Editing an antibody Fv against a DUF4276 family protein

The binder covers a largely helical patch on a DUF4276 family protein from Pseudomonadota. Leucines, alanines and loop prolines give this surface a nonpolar middle, and mostly acidic side chains line its edges.

Target sequence: MIRLGISVEGATEREFVTRVLAPVLAQNQVFASPIDMRGRVSLERIDKELSKLMAMFDHVTTFYDFYGFHKRPPGDVYALEDAINGLVPEDKRHRFTPYVQQYEFEALVLAVPGHA

Starting antibody: VH: DVQLQESGPSLVKPSQTLSLTCSVTGDSITKGYWSWIRKFPGNRLEYMGYVNKGGDPYYNPSLKSRISITRDTSKNQYYLDLNSVTTEDTATYYCANRNPQYWGQGTLVTVSA VL: DIVLTQSPATLSVTPGNSVSLSCRASQSVFGYLHWYQQKSHESPRLLIKYVYSRNSGIPSRFRGRGRGTRFRLSINSVETEDFGMYFCQQSYQYQLTFGGGTKLEIK

Predicted structure:
Amino acid sequence: MIRLGISVEGATEREFVTRVLAPVLAQNQVFASPIDMRGRVSLERIDKELSKLMAMFDHVTTFYDFYGFHKRPPGDVYALEDAINGLVPEDKRHRFTPYVQQYEFEALVLAVPGHA
Amino acid sequence: DVQLQESGPSLVKPSQTLSLTCSVTGDSITKGYWSWIRKFPGNRLEYMGYVNKGGDPYYNPSLKSRISITRDTSKNQYYLDLNSVTTEDTATYYCANRNPQYWGQGTLVTVSA
Amino acid sequence: DIVLTQSPATLSVTPGNSVSLSCRASQSVFGYLHWYQQKSHESPRLLIKYVYSRNSGIPSRFRGRGRGTRFRLSINSVETEDFGMYFCQQSYQYQLTFGGGTKLEIK
């Protein structure tokens, strides 16, 4: 059994995690909880909140929009994921997996089988 | 593998324009961001700017209107022009990708009367 | 511009000993901190990207750490090929900047 925290930007992403991701993950004993950042994320906000999230869960991941990322530094999505991972101390990095998506969330929701 | 090589004059007179060419092999310059970086005597590195995938430049504000970075996609080359040089522009000039991870060998340019 | 201040300027070490190089940023760079090595007559070589991540082919004796404005590069059991210049670099802003460097030399 794994308690997974998924940091998200708002209600739409929270609902996607709850309705789509969490049921699939539960089949493999992974119990996902969305944690709503309540708006566009920035590195400043992630840096402030990440240690609290890491204390609450066995593993933490993110689900942020690349193009909507506030004060996004130069580089591609992989550079941003690497930088977010760099905010985590070395001894805790095995418990953290950053994910930033490049497509509009609504387009991904429409592409999910049984939703469109 | 991506390889970059600088070419141009090693000596430039004050007030003239320093012009360098970077030849890129192993990838198309339309698929990446391509930079110029210089290293001064005393080991200080300065990021000068880049040209993006669409050919649009970014310039170090300290170099403002003196710098131009352009490209020729048919030759797979990009260029540095630095106007109105002084002896303080004496440095080893490198072409590189944006990050940078891939660097040219560097070319020493001396600005002297 | 974000100013990166490296210390010490020169570090003398006997091969086999371990060292730690410091880089301080004038403001937080939020994981966008990288380390380069430059040996005599060579181009800079990327060692560590995004604070902790070793670039491909970089030996495990090189380790990065830090957060916010304070970063370190550790070299465990220094080897003779490790002597040269070391630079930190930030990519948090479009205007990339480098530290002034630390020269690692044989004691």

All structures here are computed, and each change in binding is a model's judgment of the interface rather than a measurement. Residues are numbered sequentially along each chain, not by an antibody scheme. H: and L: mark the binder's heavy and light chains, and unprefixed residues belong to the target. Each mutant is built from, and compared with, the template, meaning the best design so far.

At the start, the light chain dominates the interface. L:Phe30, L:Tyr32 and L:Tyr92 gather around Leu43, while L:Tyr50 lies along the helix bearing Ala83. L:Tyr52 meets the stretch from Gly86 to Arg93, and L:Tyr94 touches Pro74. In the framework, L:Arg63 and L:Arg67 form salt bridges with Glu90 and Asp47, respectively.

1. L:Tyr50Asn + L:Tyr92Asp is predicted to impair binding severely. In the template, L:Tyr50 rests against Ala79, Asp82 and Ala83, and L:Tyr92 against Leu43 and Pro73. The mutant cannot be placed reliably on the target. Short polar side chains probably cover these mostly nonpolar spots poorly, though either edit could be responsible.

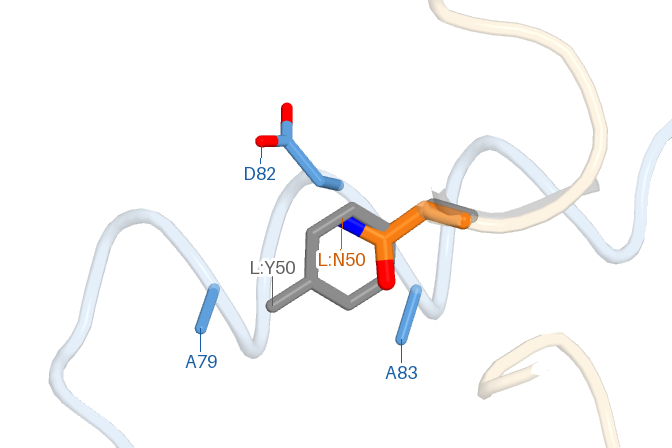
L:Tyr50Asn is overlaid on the template's pose near Ala79, Asp82 and Ala83, with the old side chain gray, the new one orange and target residues blue. Only one of the repeated predictions is pictured each time, with dashes for its possible hydrogen bonds; some don't hold up in repeat predictions, and the text doesn't count them.

2. With H:Arg98His + L:Phe30Thr, predicted affinity decreases sharply. H:Arg98 only grazes Pro74 and Gly75, whereas L:Phe30 spreads across Leu43, Glu44, Asp47 and Leu87. The mutant's binding mode is uncertain. Losing the broad ring is a plausible cause, but the two effects cannot be separated.

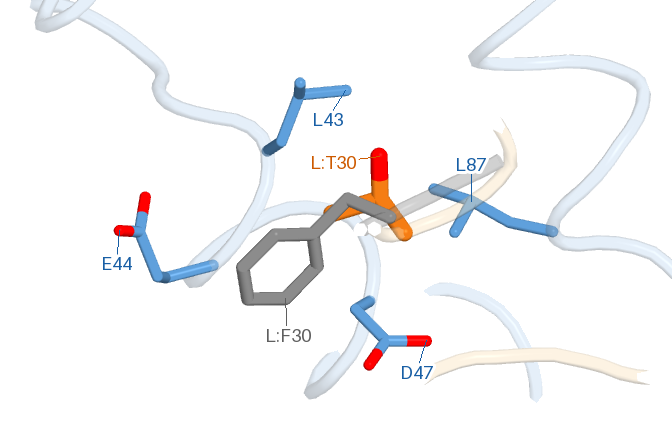
L:Phe30Thr is overlaid on the template's pose beside Leu43, Glu44, Asp47 and Leu87.

3. L:Leu33Phe is predicted to boost binding greatly. Neither side chain makes lasting contact with the target at this CDR-L1 position. However, neighboring L:Tyr32 now reaches Leu80, and L:Val51 meets Gly86. The larger residue may act from behind the interface, adjusting how the loops sit. This mutant becomes the template.

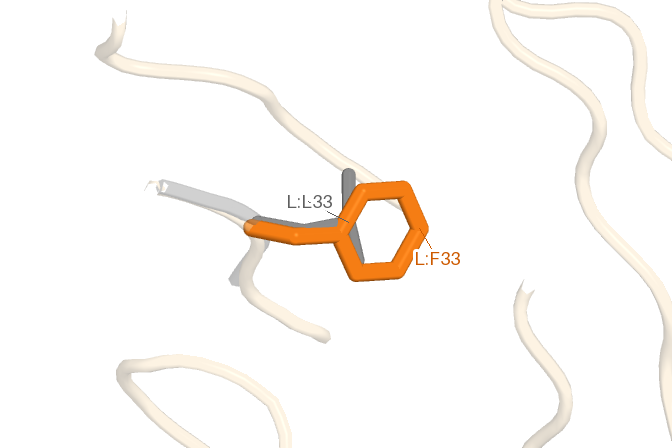
L:Leu33Phe is shown with no target residue close enough to draw.

4. For L:Tyr32Lys + L:Tyr94Trp, predicted binding is strongly reduced. L:Tyr32 normally nestles among Leu43, Pro73, Leu80 and Ala83, and L:Tyr94 leans on Pro74. No dependable arrangement emerges for the mutant. A charged lysine would be costly to bury in that nonpolar hollow, although the bulkier tryptophan could also contribute.

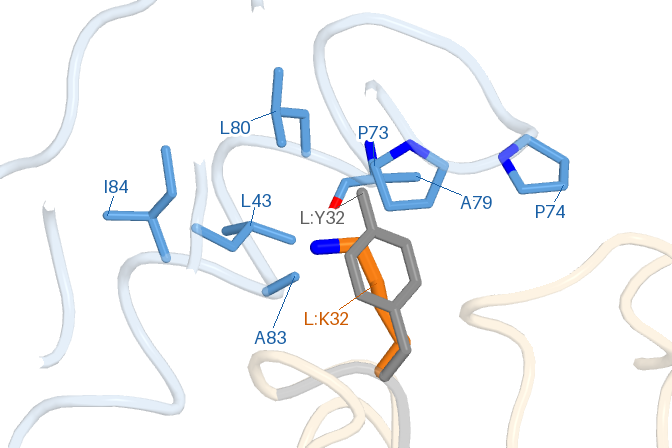
L:Tyr32Lys is overlaid on the template's pose among Leu43, Pro73, Leu80 and Ala83.

5. L:Phe30Tyr leaves predicted binding essentially unchanged. The tyrosine keeps the template's contacts with Leu43, Glu44 and Asp47 and also touches Leu87. Preserving the ring seems sufficient, and the hydroxyl brings no evident benefit. The edit is not kept at this step.

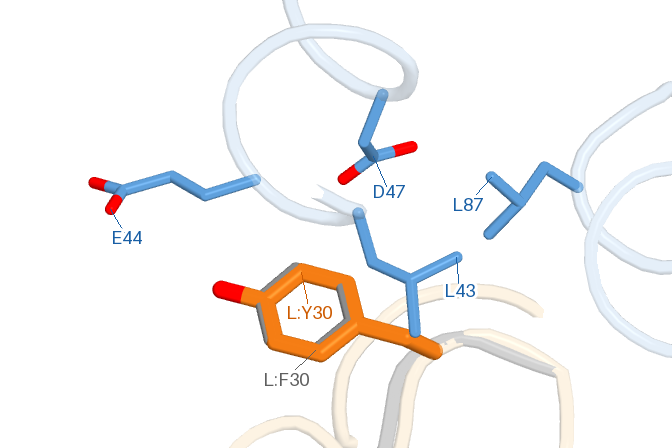
L:Phe30Tyr is shown beside Leu43, Glu44, Asp47 and Leu87.

6. With H:Gly55Asp + L:Phe30Tyr, predicted binding is improved. L:Tyr30 makes the same contacts as in mutant 5, and L:Tyr52 loses a contact with Val88. Position H:55, in CDR-H2, has no persistent target contact before or after. Since L:Phe30Tyr alone is neutral, the gain appears to need the aspartate, by itself or in combination, but the contacts do not show why. Both edits enter the template.

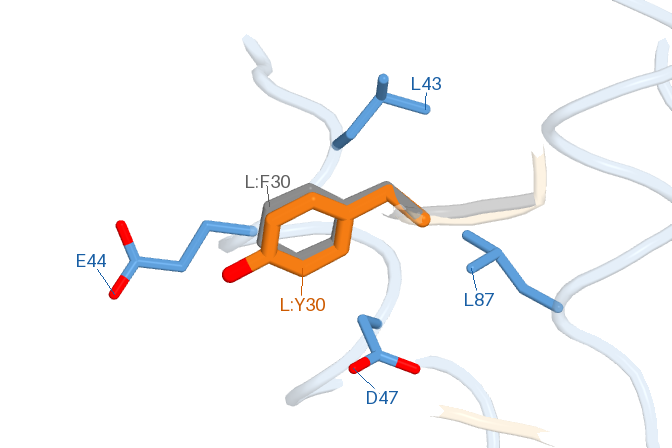
L:Phe30Tyr is shown in the double mutant with Leu43, Glu44, Asp47 and Leu87.

7. L:Tyr50Ile is predicted to diminish binding drastically. The tyrosine's fit against Ala79, Asp82 and Ala83 gives way to an unresolved binding mode. Isoleucine is nonpolar, so hydrophobicity alone seems insufficient here. A flat ring probably covers the small alanines better than a short, branched side chain can.

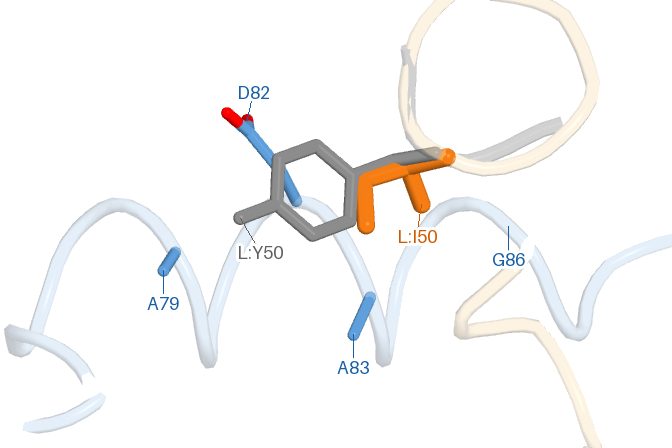
L:Tyr50Ile is overlaid on the template's pose near Ala79, Asp82, Ala83 and Gly86.

8. Predicted affinity decreases steeply with L:Tyr30Glu. The ring that spans Leu43, Glu44, Asp47 and Leu87 is gone, and the model finds no convincing placement for the binder. Glutamate likely fails in two ways, offering the leucines little cover and bringing negative charge close to Glu44 and Asp47.

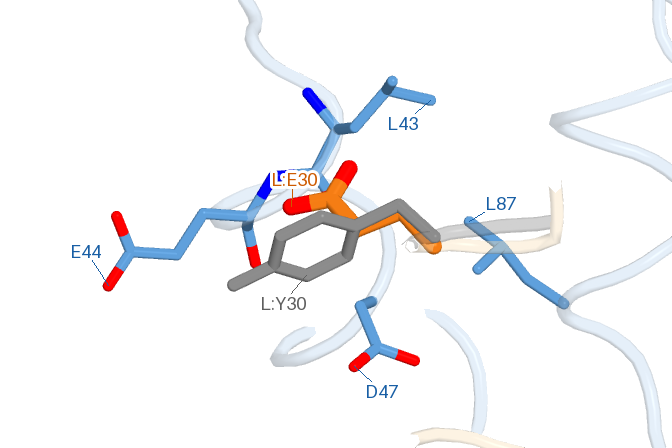
L:Tyr30Glu is overlaid on the template's pose beside Leu43, Glu44, Asp47 and Leu87.

9. L:Tyr52Arg + L:Ser91Thr is predicted to impair binding heavily. In the template, L:Tyr52 lies against Gly86, Glu90 and Arg93, while L:Ser91 just brushes Pro73. The mutant's position on the target is unreliable. Arginine could in principle pair with Glu90, but it sacrifices the aromatic ring and may repel Arg93. The extra methyl at L:91 could also be at fault.

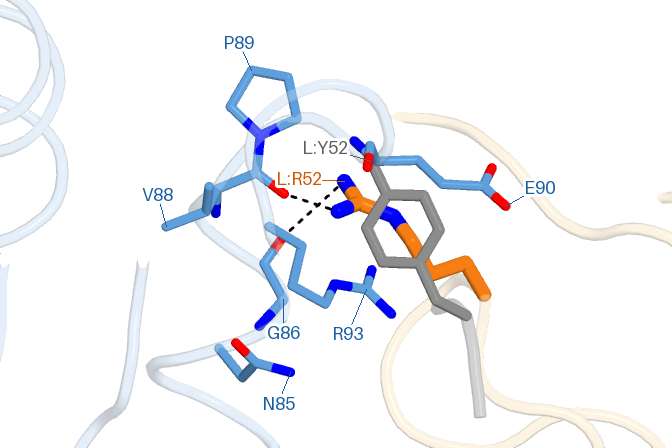
L:Tyr52Arg is shown near Gly86, Glu90 and Arg93.

10. For H:Asn99Trp + L:Ser91Glu, predicted binding is greatly reduced. The tryptophan gives this CDR-H3 position a new contact with Ala79. Meanwhile, L:91 loses its faint touch on Pro73, and L:Tyr52 parts from Glu90. Added bulk or added charge may shift the binder, so one new contact need not mean a better interface.

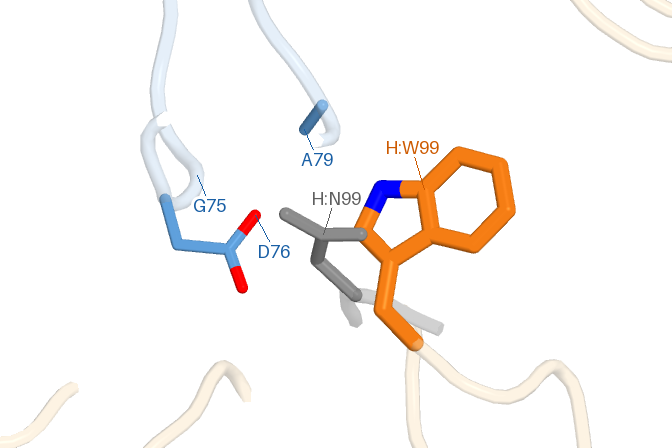
H:Asn99Trp is shown beside Gly75, Asp76 and Ala79.

11. L:Tyr32Met + L:Tyr52Trp brings a large decrease in predicted affinity. Methionine retains Pro73 and Ala83 but misses Leu43, and L:Tyr92 loses Pro73. The tryptophan keeps Glu90 and Arg93, trades Gly86 for Asn85, and forms a hydrogen bond to the Val88 backbone. The thinner packing around L:32 looks the likelier cause, though this pair alone cannot establish that.

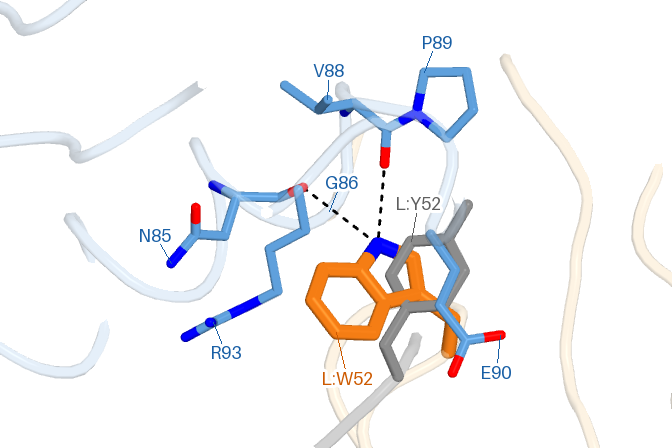
L:Tyr52Trp is shown with Asn85, Val88, Glu90 and Arg93.

12. L:Tyr30Asp + L:Tyr32His is predicted to diminish binding sharply. Both original rings contact Leu43, with L:Tyr30 extending to Leu87 and L:Tyr32 to Pro73 and Ala83. The mutant has no trustworthy docked arrangement. Aspartate probably shares glutamate's difficulty near Glu44 and Asp47, while histidine is smaller and more polar than the ring it replaces.

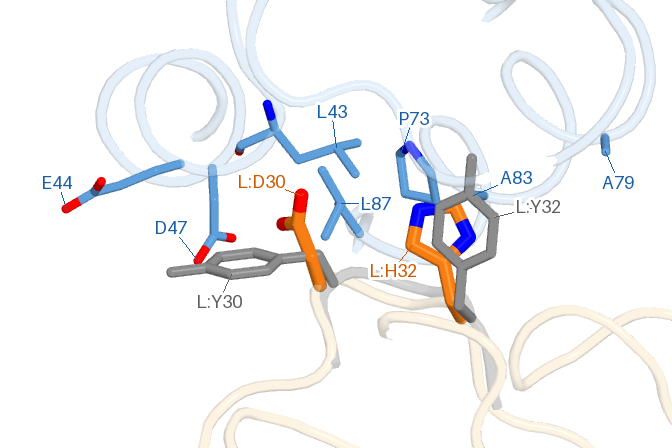
L:Tyr30Asp and L:Tyr32His are overlaid on the template's pose near Leu43, Asp47, Pro73 and Ala83.

13. With L:Tyr32Leu alone, predicted binding is severely reduced. Like methionine, leucine holds Pro73 and Ala83 but loses Leu43, and L:Tyr92 again separates from Pro73. The repeated pattern suggests that tyrosine's length and flat shape both fill the hollow and support the neighboring ring. It also strengthens the suspicion that methionine harms mutant 11.

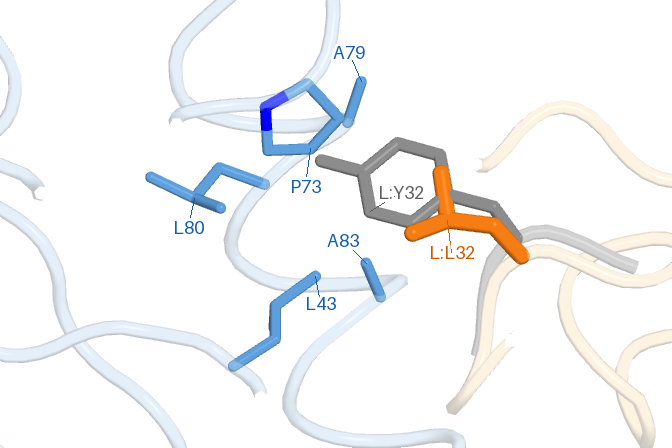
L:Tyr32Leu is shown among Leu43, Pro73, Leu80 and Ala83.

14. Predicted affinity increases with L:Tyr52Trp + L:Tyr92Ile. The tryptophan keeps Gly86, Glu90 and Arg93, adds Asn85, and makes a hydrogen bond to the Val88 backbone. Isoleucine at L:92 retains Pro73 but gives up Leu43. The broader indole and its NH donor offer a plausible explanation, now that L:Tyr32 is intact, but neither edit is tested alone. Both join the template.

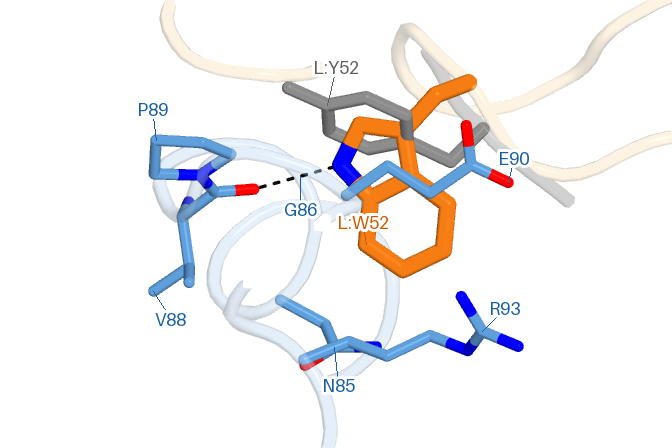
L:Tyr52Trp is shown beside Asn85, Gly86, Val88, Glu90 and Arg93.

15. L:Tyr32Leu + L:Tyr50Ser is predicted to impair binding profoundly. It removes the ring lying among Leu43, Pro73, Leu80 and Ala83 together with the ring over Ala79, Asp82 and Ala83. The model cannot settle on a bound arrangement. Leucine is already unfavorable in mutant 13, and the small serine probably exposes more of the helix.

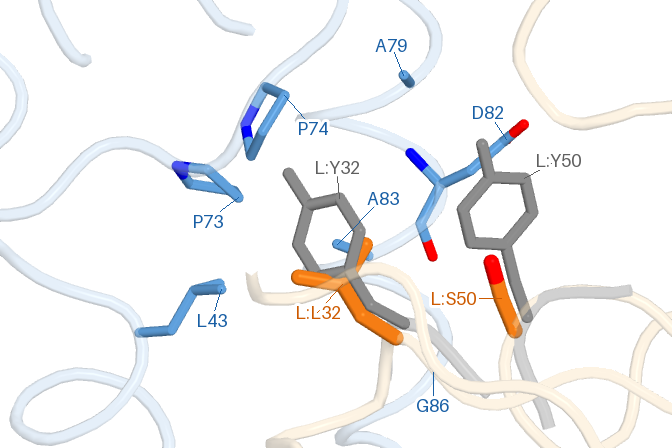
L:Tyr32Leu and L:Tyr50Ser are overlaid on the template's pose near Leu43, Pro73, Ala79, Asp82 and Ala83.

The best design overall is mutant 14, which carries H:Gly55Asp + L:Phe30Tyr + L:Leu33Phe + L:Tyr52Trp + L:Tyr92Ile. Its interface is modelled with confidence, and its predicted binding is greatly improved over the start.

Final antibody: VH: DVQLQESGPSLVKPSQTLSLTCSVTGDSITKGYWSWIRKFPGNRLEYMGYVNKGDDPYYNPSLKSRISITRDTSKNQYYLDLNSVTTEDTATYYCANRNPQYWGQGTLVTVSA VL: DIVLTQSPATLSVTPGNSVSLSCRASQSVYGYFHWYQQKSHESPRLLIKYVWSRNSGIPSRFRGRGRGTRFRLSINSVETEDFGMYFCQQSIQYQLTFGGGTKLEIK

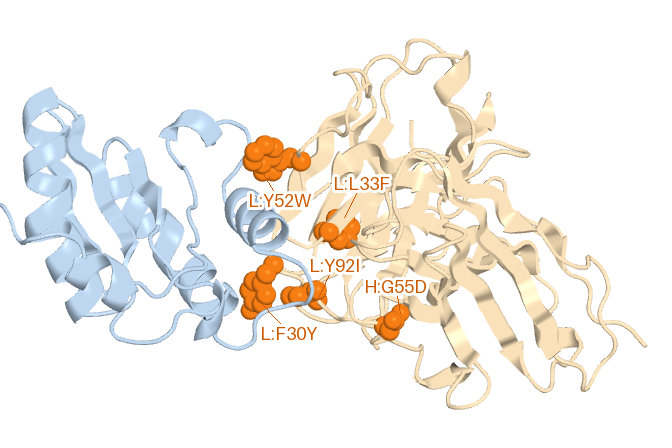
The final complex shows the target in pale blue and the binder in pale orange, with side chains that differ from the start as orange spheres.

Against this target, the predictions favor aromatic light-chain side chains spread over the helices and adjoining loops. L:30 suits phenylalanine or tyrosine across Leu43 and Leu87. L:32 prefers tyrosine in the hollow by Pro73, and L:50 prefers tyrosine over Ala79 and Ala83. L:52 accommodates tyrosine or tryptophan, with the latter bonding to the Val88 backbone.

Around this core, L:92 accepts isoleucine against Pro73, at least alongside L:Trp52. L:Tyr94 stays on Pro74, and L:Arg63 keeps its salt bridge with Glu90. Positions off the interface count too, notably L:Phe33 and, less clearly, H:Asp55.

The predictions disfavor acidic side chains facing Glu44 and Asp47, and aliphatic substitutes for the rings at L:32 and L:50. Small polar or charged replacements for the interface rings also fare poorly, although most are tested only in pairs.